Q: How does a small protein grip a surface where oily and aromatic side chains lie among charges and loops? It has to cover nonpolar patches without leaving polar groups stranded. Here the target is Putative Immunity protein 63 from Marinoscillum, possibly a single domain of it, and the binder is a 77-residue minibinder.

Target: MTIEEVQNEMRRMAQLIGAKSDQLPTVCRLQGGGRPNINISDDGLLSYEAYERGLQVFCYTFTDLEELMYHTFQHVVPAMASAHAMEMDPSGQDFHKHFLIKKIELMSRIKPEWGQRVEDEYNQAPY

Starting binder: MLEEILRSMNEAEVEDFKIMLREFLKKKGVSSEKIEEVVRSFEKDWEEAKESGEKVEIENKSFMFFLLLLYYAKLHQ

Folding the sequences together gives this model.
Amino acid sequence: MTIEEVQNEMRRMAQLIGAKSDQLPTVCRLQGGGRPNINISDDGLLSYEAYERGLQVFCYTFTDLEELMYHTFQHVVPAMASAHAMEMDPSGQDFHKHFLIKKIELMSRIKPEWGQRVEDEYNQAPY
Amino acid sequence: MLEEILRSMNEAEVEDFKIMLREFLKKKGVSSEKIEEVVRSFEKDWEEAKESGEKVEIENKSFMFFLLLLYYAKLHQ
């Protein structure tokens, strides 16, 4: 798994939903400041990580590119869905409904099964 | 009441709210450092609310926008 392979797949998926490059993580180019970075270890382990002021904010690991991409867009898509919901419902009465519908719609544009997966995970979340 | 609203939220709603809160505060020009402080404050409030009483079902989730405004207002105290 090369840097270029990850970047190309991520870029392809981003185009399907209209995500801009500054809404995506960097790939093997940690910048800090809380911006997510995808790292590829020597043994092929993929990670989705962020650092702020030198401290690790989070780190998730994956062995499969599809799972990494799902997790990546689970961070990208809700930000886009939130902006959409604020535009569609300035009163706030149906804000969360607009957010969830849009989140599922955007994930479905990437892969139809990802829209269903998002909905299933939401309905199955523990307390 | 804030505690009842917080007690009604499951983990998926909490994660969605944290993302919404980060984006809302970012659009308001709040620094990354202050954003994360506010997010941690929300997490603490949610954990405390879970211990303070029984879960209350709230059918209308319009409270999400109210929560955004409330946590934004904390920066102006």

A: All the structures and binding changes here come from computation, with nothing measured. Each step makes substitutions in the parent, the best design so far, and is judged against it. The starting binder has no reliable placement on the target, so its contacts are unknown.

Q: Step 1 makes R7H, I19F and E33Q, one in each of the binder's first three helices. Is the target held more firmly?

A: No, about as firmly, by prediction. The placement stays uncertain, and the parent stands.

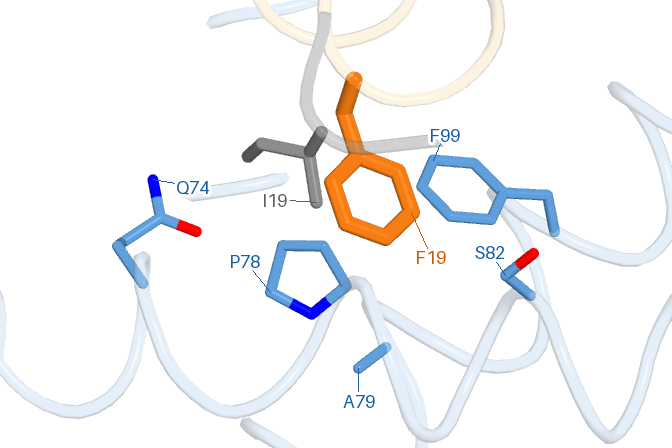
I19F near target P78, A79 and F99, with the old side chain gray, the new one orange and target residues blue. Each close-up shows one of several predicted models, with close polar atoms joined by dashes; the discussion ignores those that don't recur across predictions.

Q: Step 2 makes I19V and M20K in helix 2, with N60Q in a loop. Is that bad news for binding?

A: Yes, predicted binding worsens. With neither design placed reliably, no contact can explain it.

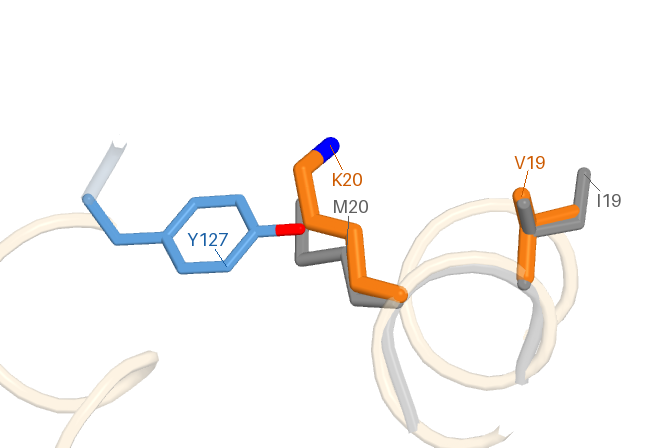
M20K and I19V with target Y127, the old binder laid onto the new pose.

Q: Step 3 makes N10D and N60D in loops, and K27M in helix 2. Should I worry about binding?

A: Yes, it is predicted to weaken. The binder becomes more negative, but its position is too uncertain to blame the charge.

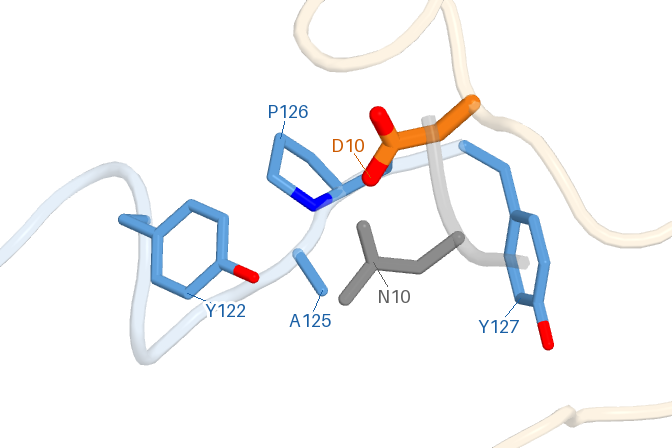
N10D near target Y122, A125, P126 and Y127.

Q: What does step 4, S62P in the loop before helix 4, do to affinity?

A: It reduces predicted affinity. Proline restricts the backbone and removes a hydrogen-bond donor, which may not suit this loop, though there is still no dependable pose.

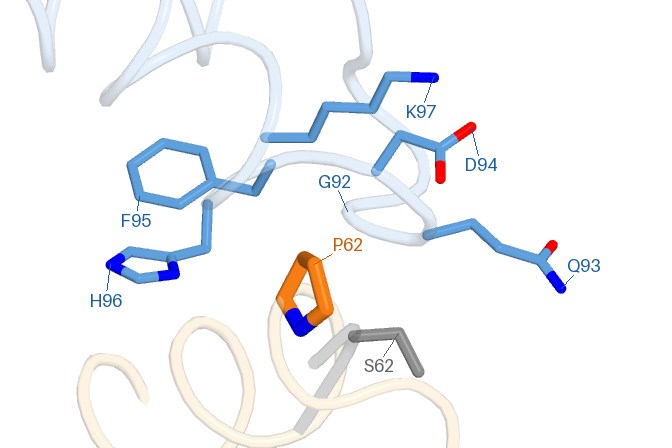
S62P near target G92, Q93, F95 and H96.

Q: Step 5 makes D16Y and M20F in helix 2, and W46V in helix 3. Is the grip firmer?

A: No, it is modelled as looser. The binder remains unplaced, leaving the cause open. The starting design is still the parent.

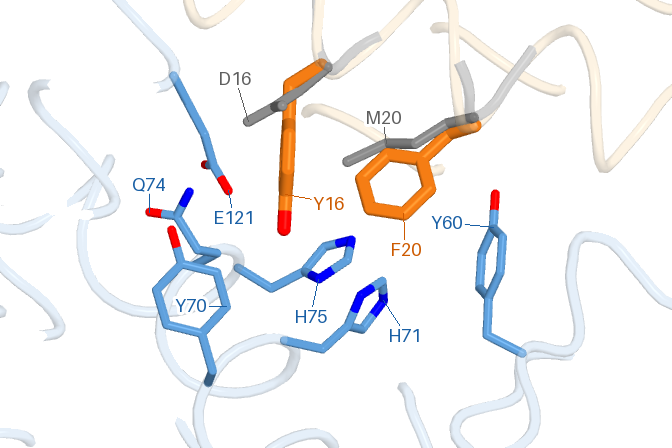
D16Y and M20F near target H71, Q74 and H75, the old binder laid onto the new pose.

Q: Is step 6, S62N, bad news for binding?

A: No, the prediction is good news, and this becomes the parent. The binder now has a credible pose, with N62 just grazing target G92 and Q93. So light a touch hardly explains the gain; asparagine may favor a useful loop shape that proline cannot adopt.

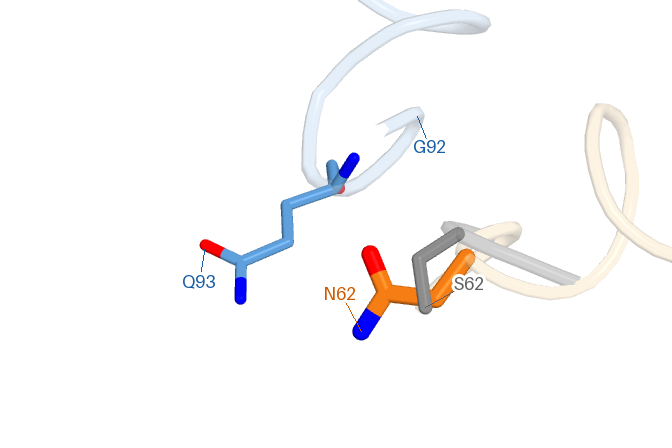
S62N beside target G92 and Q93.

Q: Step 7 makes N10L, D16H and F24E. Binder N10 rests on target A125, and F24 on M86. D16 lies against target F99 and K103, forming a salt bridge with the lysine. Could this wreck binding?

A: Yes, predicted binding falls sharply and the pose becomes unreliable. Removing a charge pair and putting a carboxylate beside methionine are both plausible causes, but they cannot be separated here.

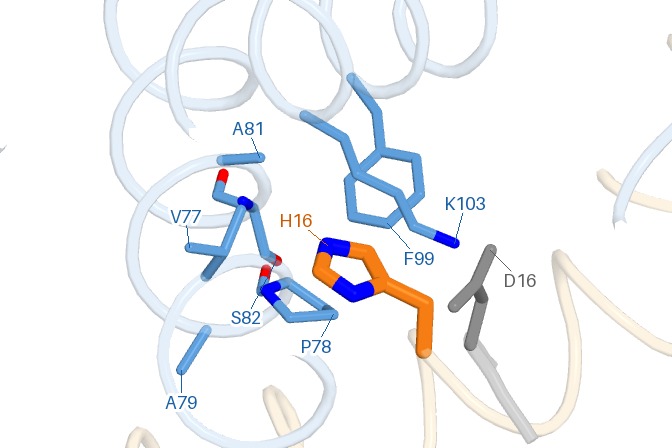
D16H near target F99 and K103, the variant laid onto the earlier pose.

Q: Step 8 makes E13I, F24H and E33R. Binder E13 touches and hydrogen-bonds to target Y122, F24 meets M86, and E33 forms a salt bridge with R53. What happens to affinity?

A: It drops in the prediction, and the placement again becomes doubtful. Isoleucine cannot keep the hydrogen bond, histidine is more polar than phenylalanine, and arginine would repel R53. Any of these could contribute.

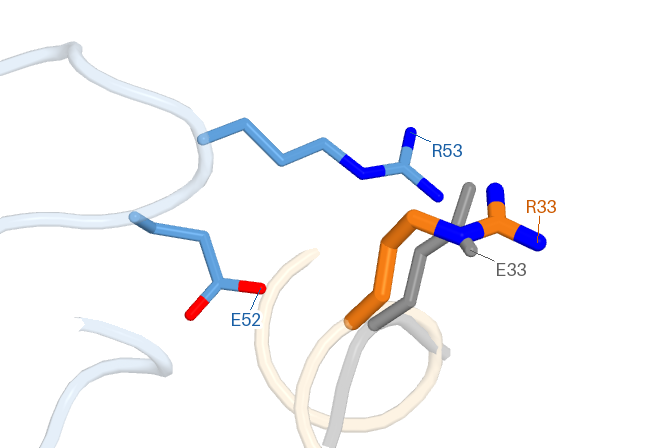
E33R near target E52 and R53, the variant laid onto the earlier pose.

Q: Step 9 makes A12V, E36Y and M64F. Binder A12 touches target Y122, E36 has no lasting partner, and M64 lies on H96. Is the hold firmer?

A: Yes, far firmer by prediction, and all three enter the parent. V12 reaches target A125 as well as Y122, Y36 meets V57, and F64 covers both F95 and H96, although binder W46 leaves target Y127. Added nonpolar coverage probably helps, but no single substitution can take the credit.

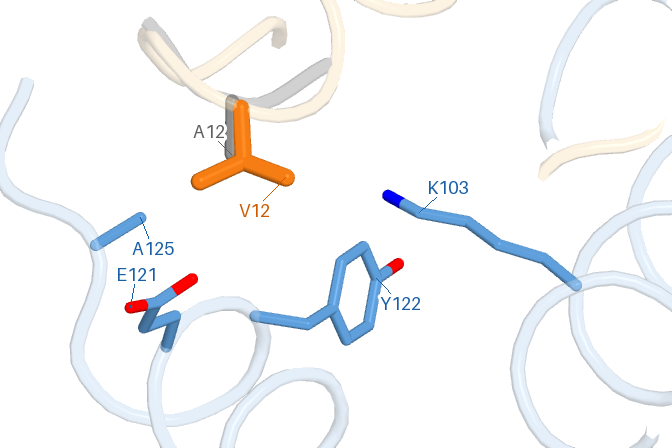
A12V near target Y122 and A125.

Q: Step 10 is D16N, at the aspartate that touches target F99 and pairs with K103. Is that bad news?

A: Yes, a large predicted loss. N16 still touches F99 but loses K103. Since asparagine is nearly the same size, the missing negative charge is the likely cause.

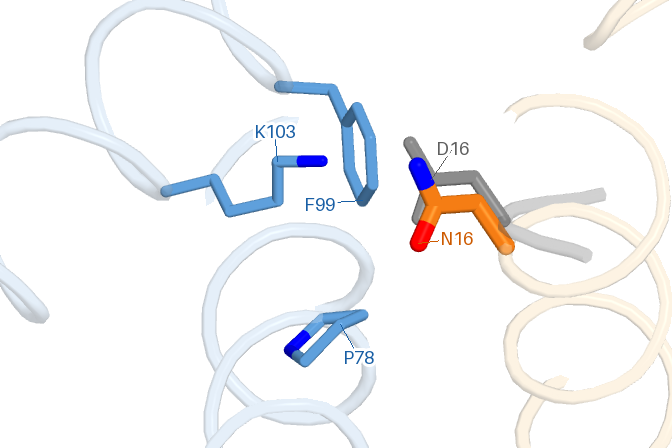
D16N near target P78, F99 and K103.

Q: Step 11 makes M20Q, F65Y and L68E. All three binder residues touch target F95; M20 also meets S82 and F99, and F65 meets G92. Should I be worried?

A: Yes, binding is predicted to be much worse, with no trustworthy pose. Each substitution adds polarity around F95, and together they probably spoil a nonpolar cluster.

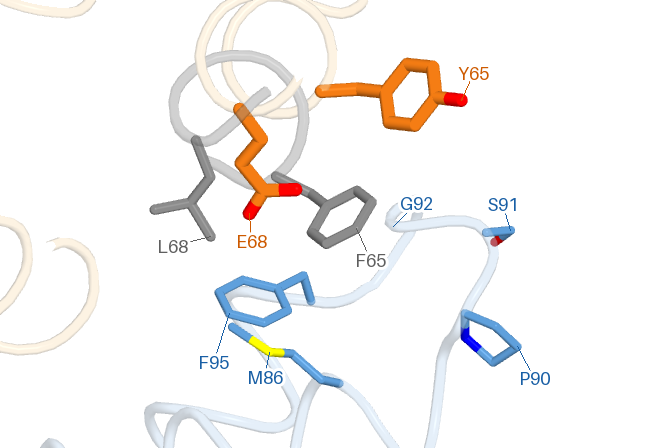
F65Y and L68E near target M86, G92 and F95, the variant laid onto the earlier pose.

Q: Step 12 makes N10T, F64M and F66Y. Binder N10 touches target A125, F64 covers F95 and H96, and F66 has no steady partner. What does this do to affinity?

A: Predicted affinity barely moves, so the parent stays. T10 adds target Y127, M64 keeps only H96, and Y66 remains unengaged. Binder N62 gains hydrogen bonds to the backbone of target F95 and H96. Gains and losses may cancel.

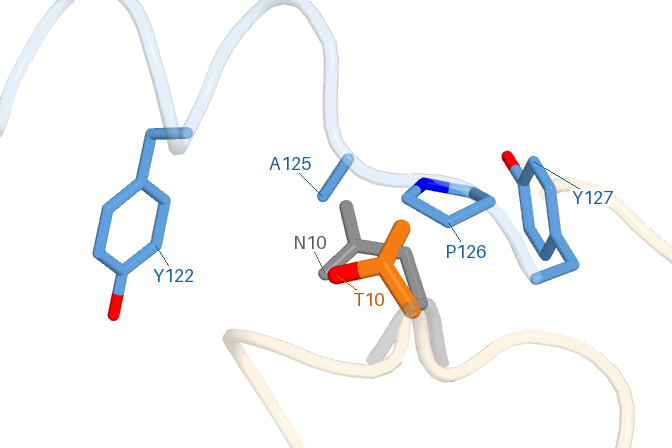
N10T near target A125, P126 and Y127.

Q: Step 13 makes R40H, K61R and F64L. Binder R40 has no regular contact, K61 lies on target H96, and F64 on F95 and H96. Is the target bound more firmly?

A: No, less firmly in the model. The new residues keep the same partners, or lack of them, and binder D16 adds target P78, so the contacts do not explain the loss. Leucine may fit the rings less well, or arginine may suit position 61 poorly.

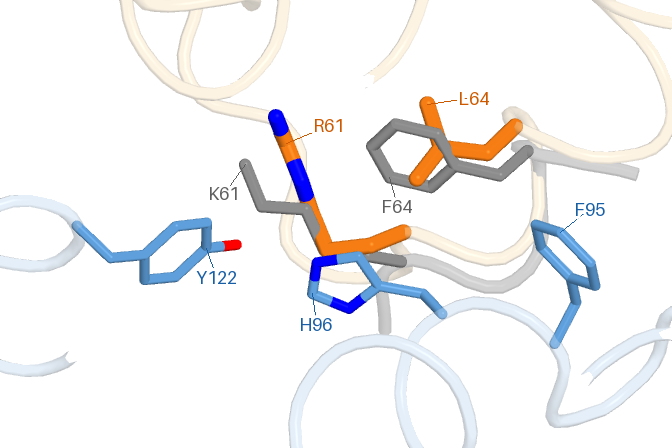
F64L and K61R near target F95, H96 and Y122.

Q: Step 14 is K61N alone, at the loop lysine against target H96. Is it bad news?

A: Yes, predicted binding suffers badly. N61 still touches H96, so the contacts offer no explanation. Lysine's length or charge may matter, though arginine, which has both, also appears in a weaker design.

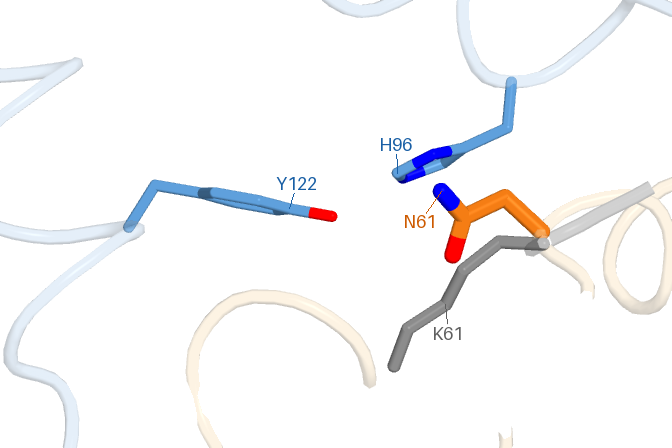
K61N near target H96 and Y122.

Q: Step 15 is E11N. Binder E11, early in helix 2, touches target Y127 and shares a backbone-to-backbone hydrogen bond with P126. Could binding suffer?

A: No, the prediction is about unchanged, and the parent stays. N11 keeps the P126 bond and trades packing on Y127 for a hydrogen bond to its backbone. The position may be tolerant because the P126 bond needs no particular side chain.

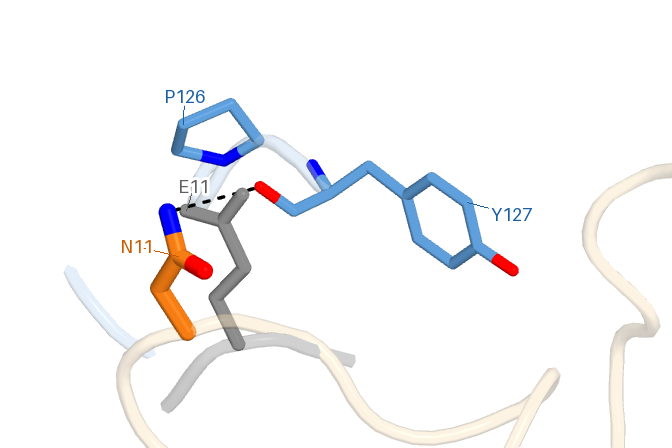
E11N beside target P126 and Y127.

Q: Step 16 makes N10T, V38A and F65K. Binder N10 touches target A125, V38 has no steady contact, and F65 lies on G92 and F95. What happens to affinity?

A: Predicted affinity rises, and this is the new parent. T10 adds target Y127, while A38 stays unengaged. K65 gives up F95 but lies along M86, P90 and G92, hydrogen-bonding to the P90 backbone. Binder E57 gains a hydrogen bond to target Y127, and D16 stops packing against K103 while keeping the salt bridge. Lysine's nonpolar stem and polar tip may suit this loop, but its share of the gain is not isolated.

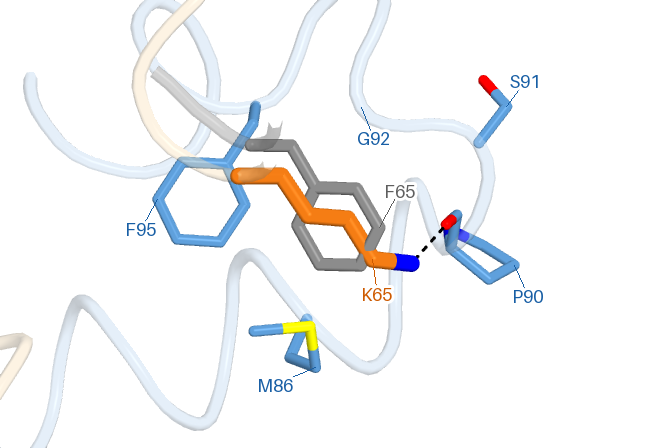
F65K near target M86, P90, G92 and F95.

Q: Step 17 is D16W. Binder D16 now touches target F99, pairs with K103 and hydrogen-bonds to Y122. Is the hold firmer?

A: No, it is predicted to be far weaker. W16 spreads over target F99, L100, K103 and Y122, and binder K61 regains H96, but the salt bridge and the Y122 hydrogen bond vanish, as does the bond from binder E57 to target Y127. As with asparagine, losing the carboxylate seems decisive, and extra packing does not repay it.

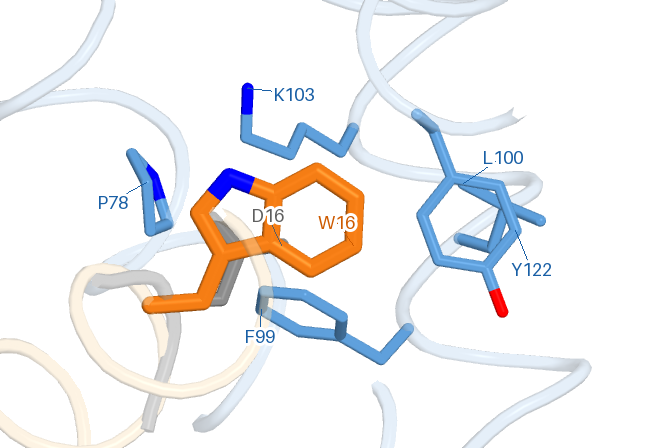
D16W near target F99, L100, K103 and Y122.

Q: Which design is best overall?

A: The one from step 16, carrying N10T, A12V, E36Y, V38A, S62N, M64F and F65K. It has a confidently modelled interface and far better predicted binding than the start.

Final binder: MLEEILRSMTEVEVEDFKIMLREFLKKKGVSSEKIYEAVRSFEKDWEEAKESGEKVEIENKNFFKFLLLLYYAKLHQ

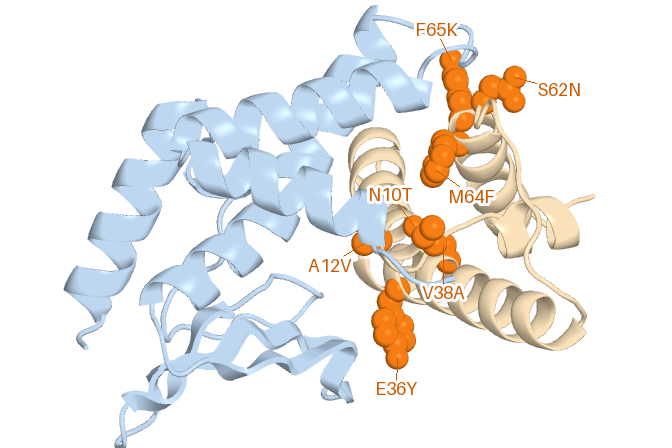
The final complex, with the target pale blue, the binder pale orange and side chains that differ from the start as orange spheres.

Q: What does this target want from a binder?

A: The predictions favor a nonpolar center with well-placed polar partners. The clearest preference is aspartate at binder position 16, facing target K103. Single substitutions also support lysine at 61 and asparagine at 62, by the target loop around Q93.

Other preferences rest on grouped changes. They favor nonpolar binder M20 and F24 against target F95, F99 and M86, and aromatic F64 against F95 and H96. Binder I19 covers target H75, P78 and A79. At the edges, binder T10 and V12 meet target A125, the backbone of position 11 bonds to P126, E33 pairs with R53, Y36 covers V57, and K65 reaches the P90 backbone.

The predictions discourage trading the charge at 16 for a neutral or bulky side chain, asparagine at 61, proline at 62, and making positions 20, 24 and 68 polar.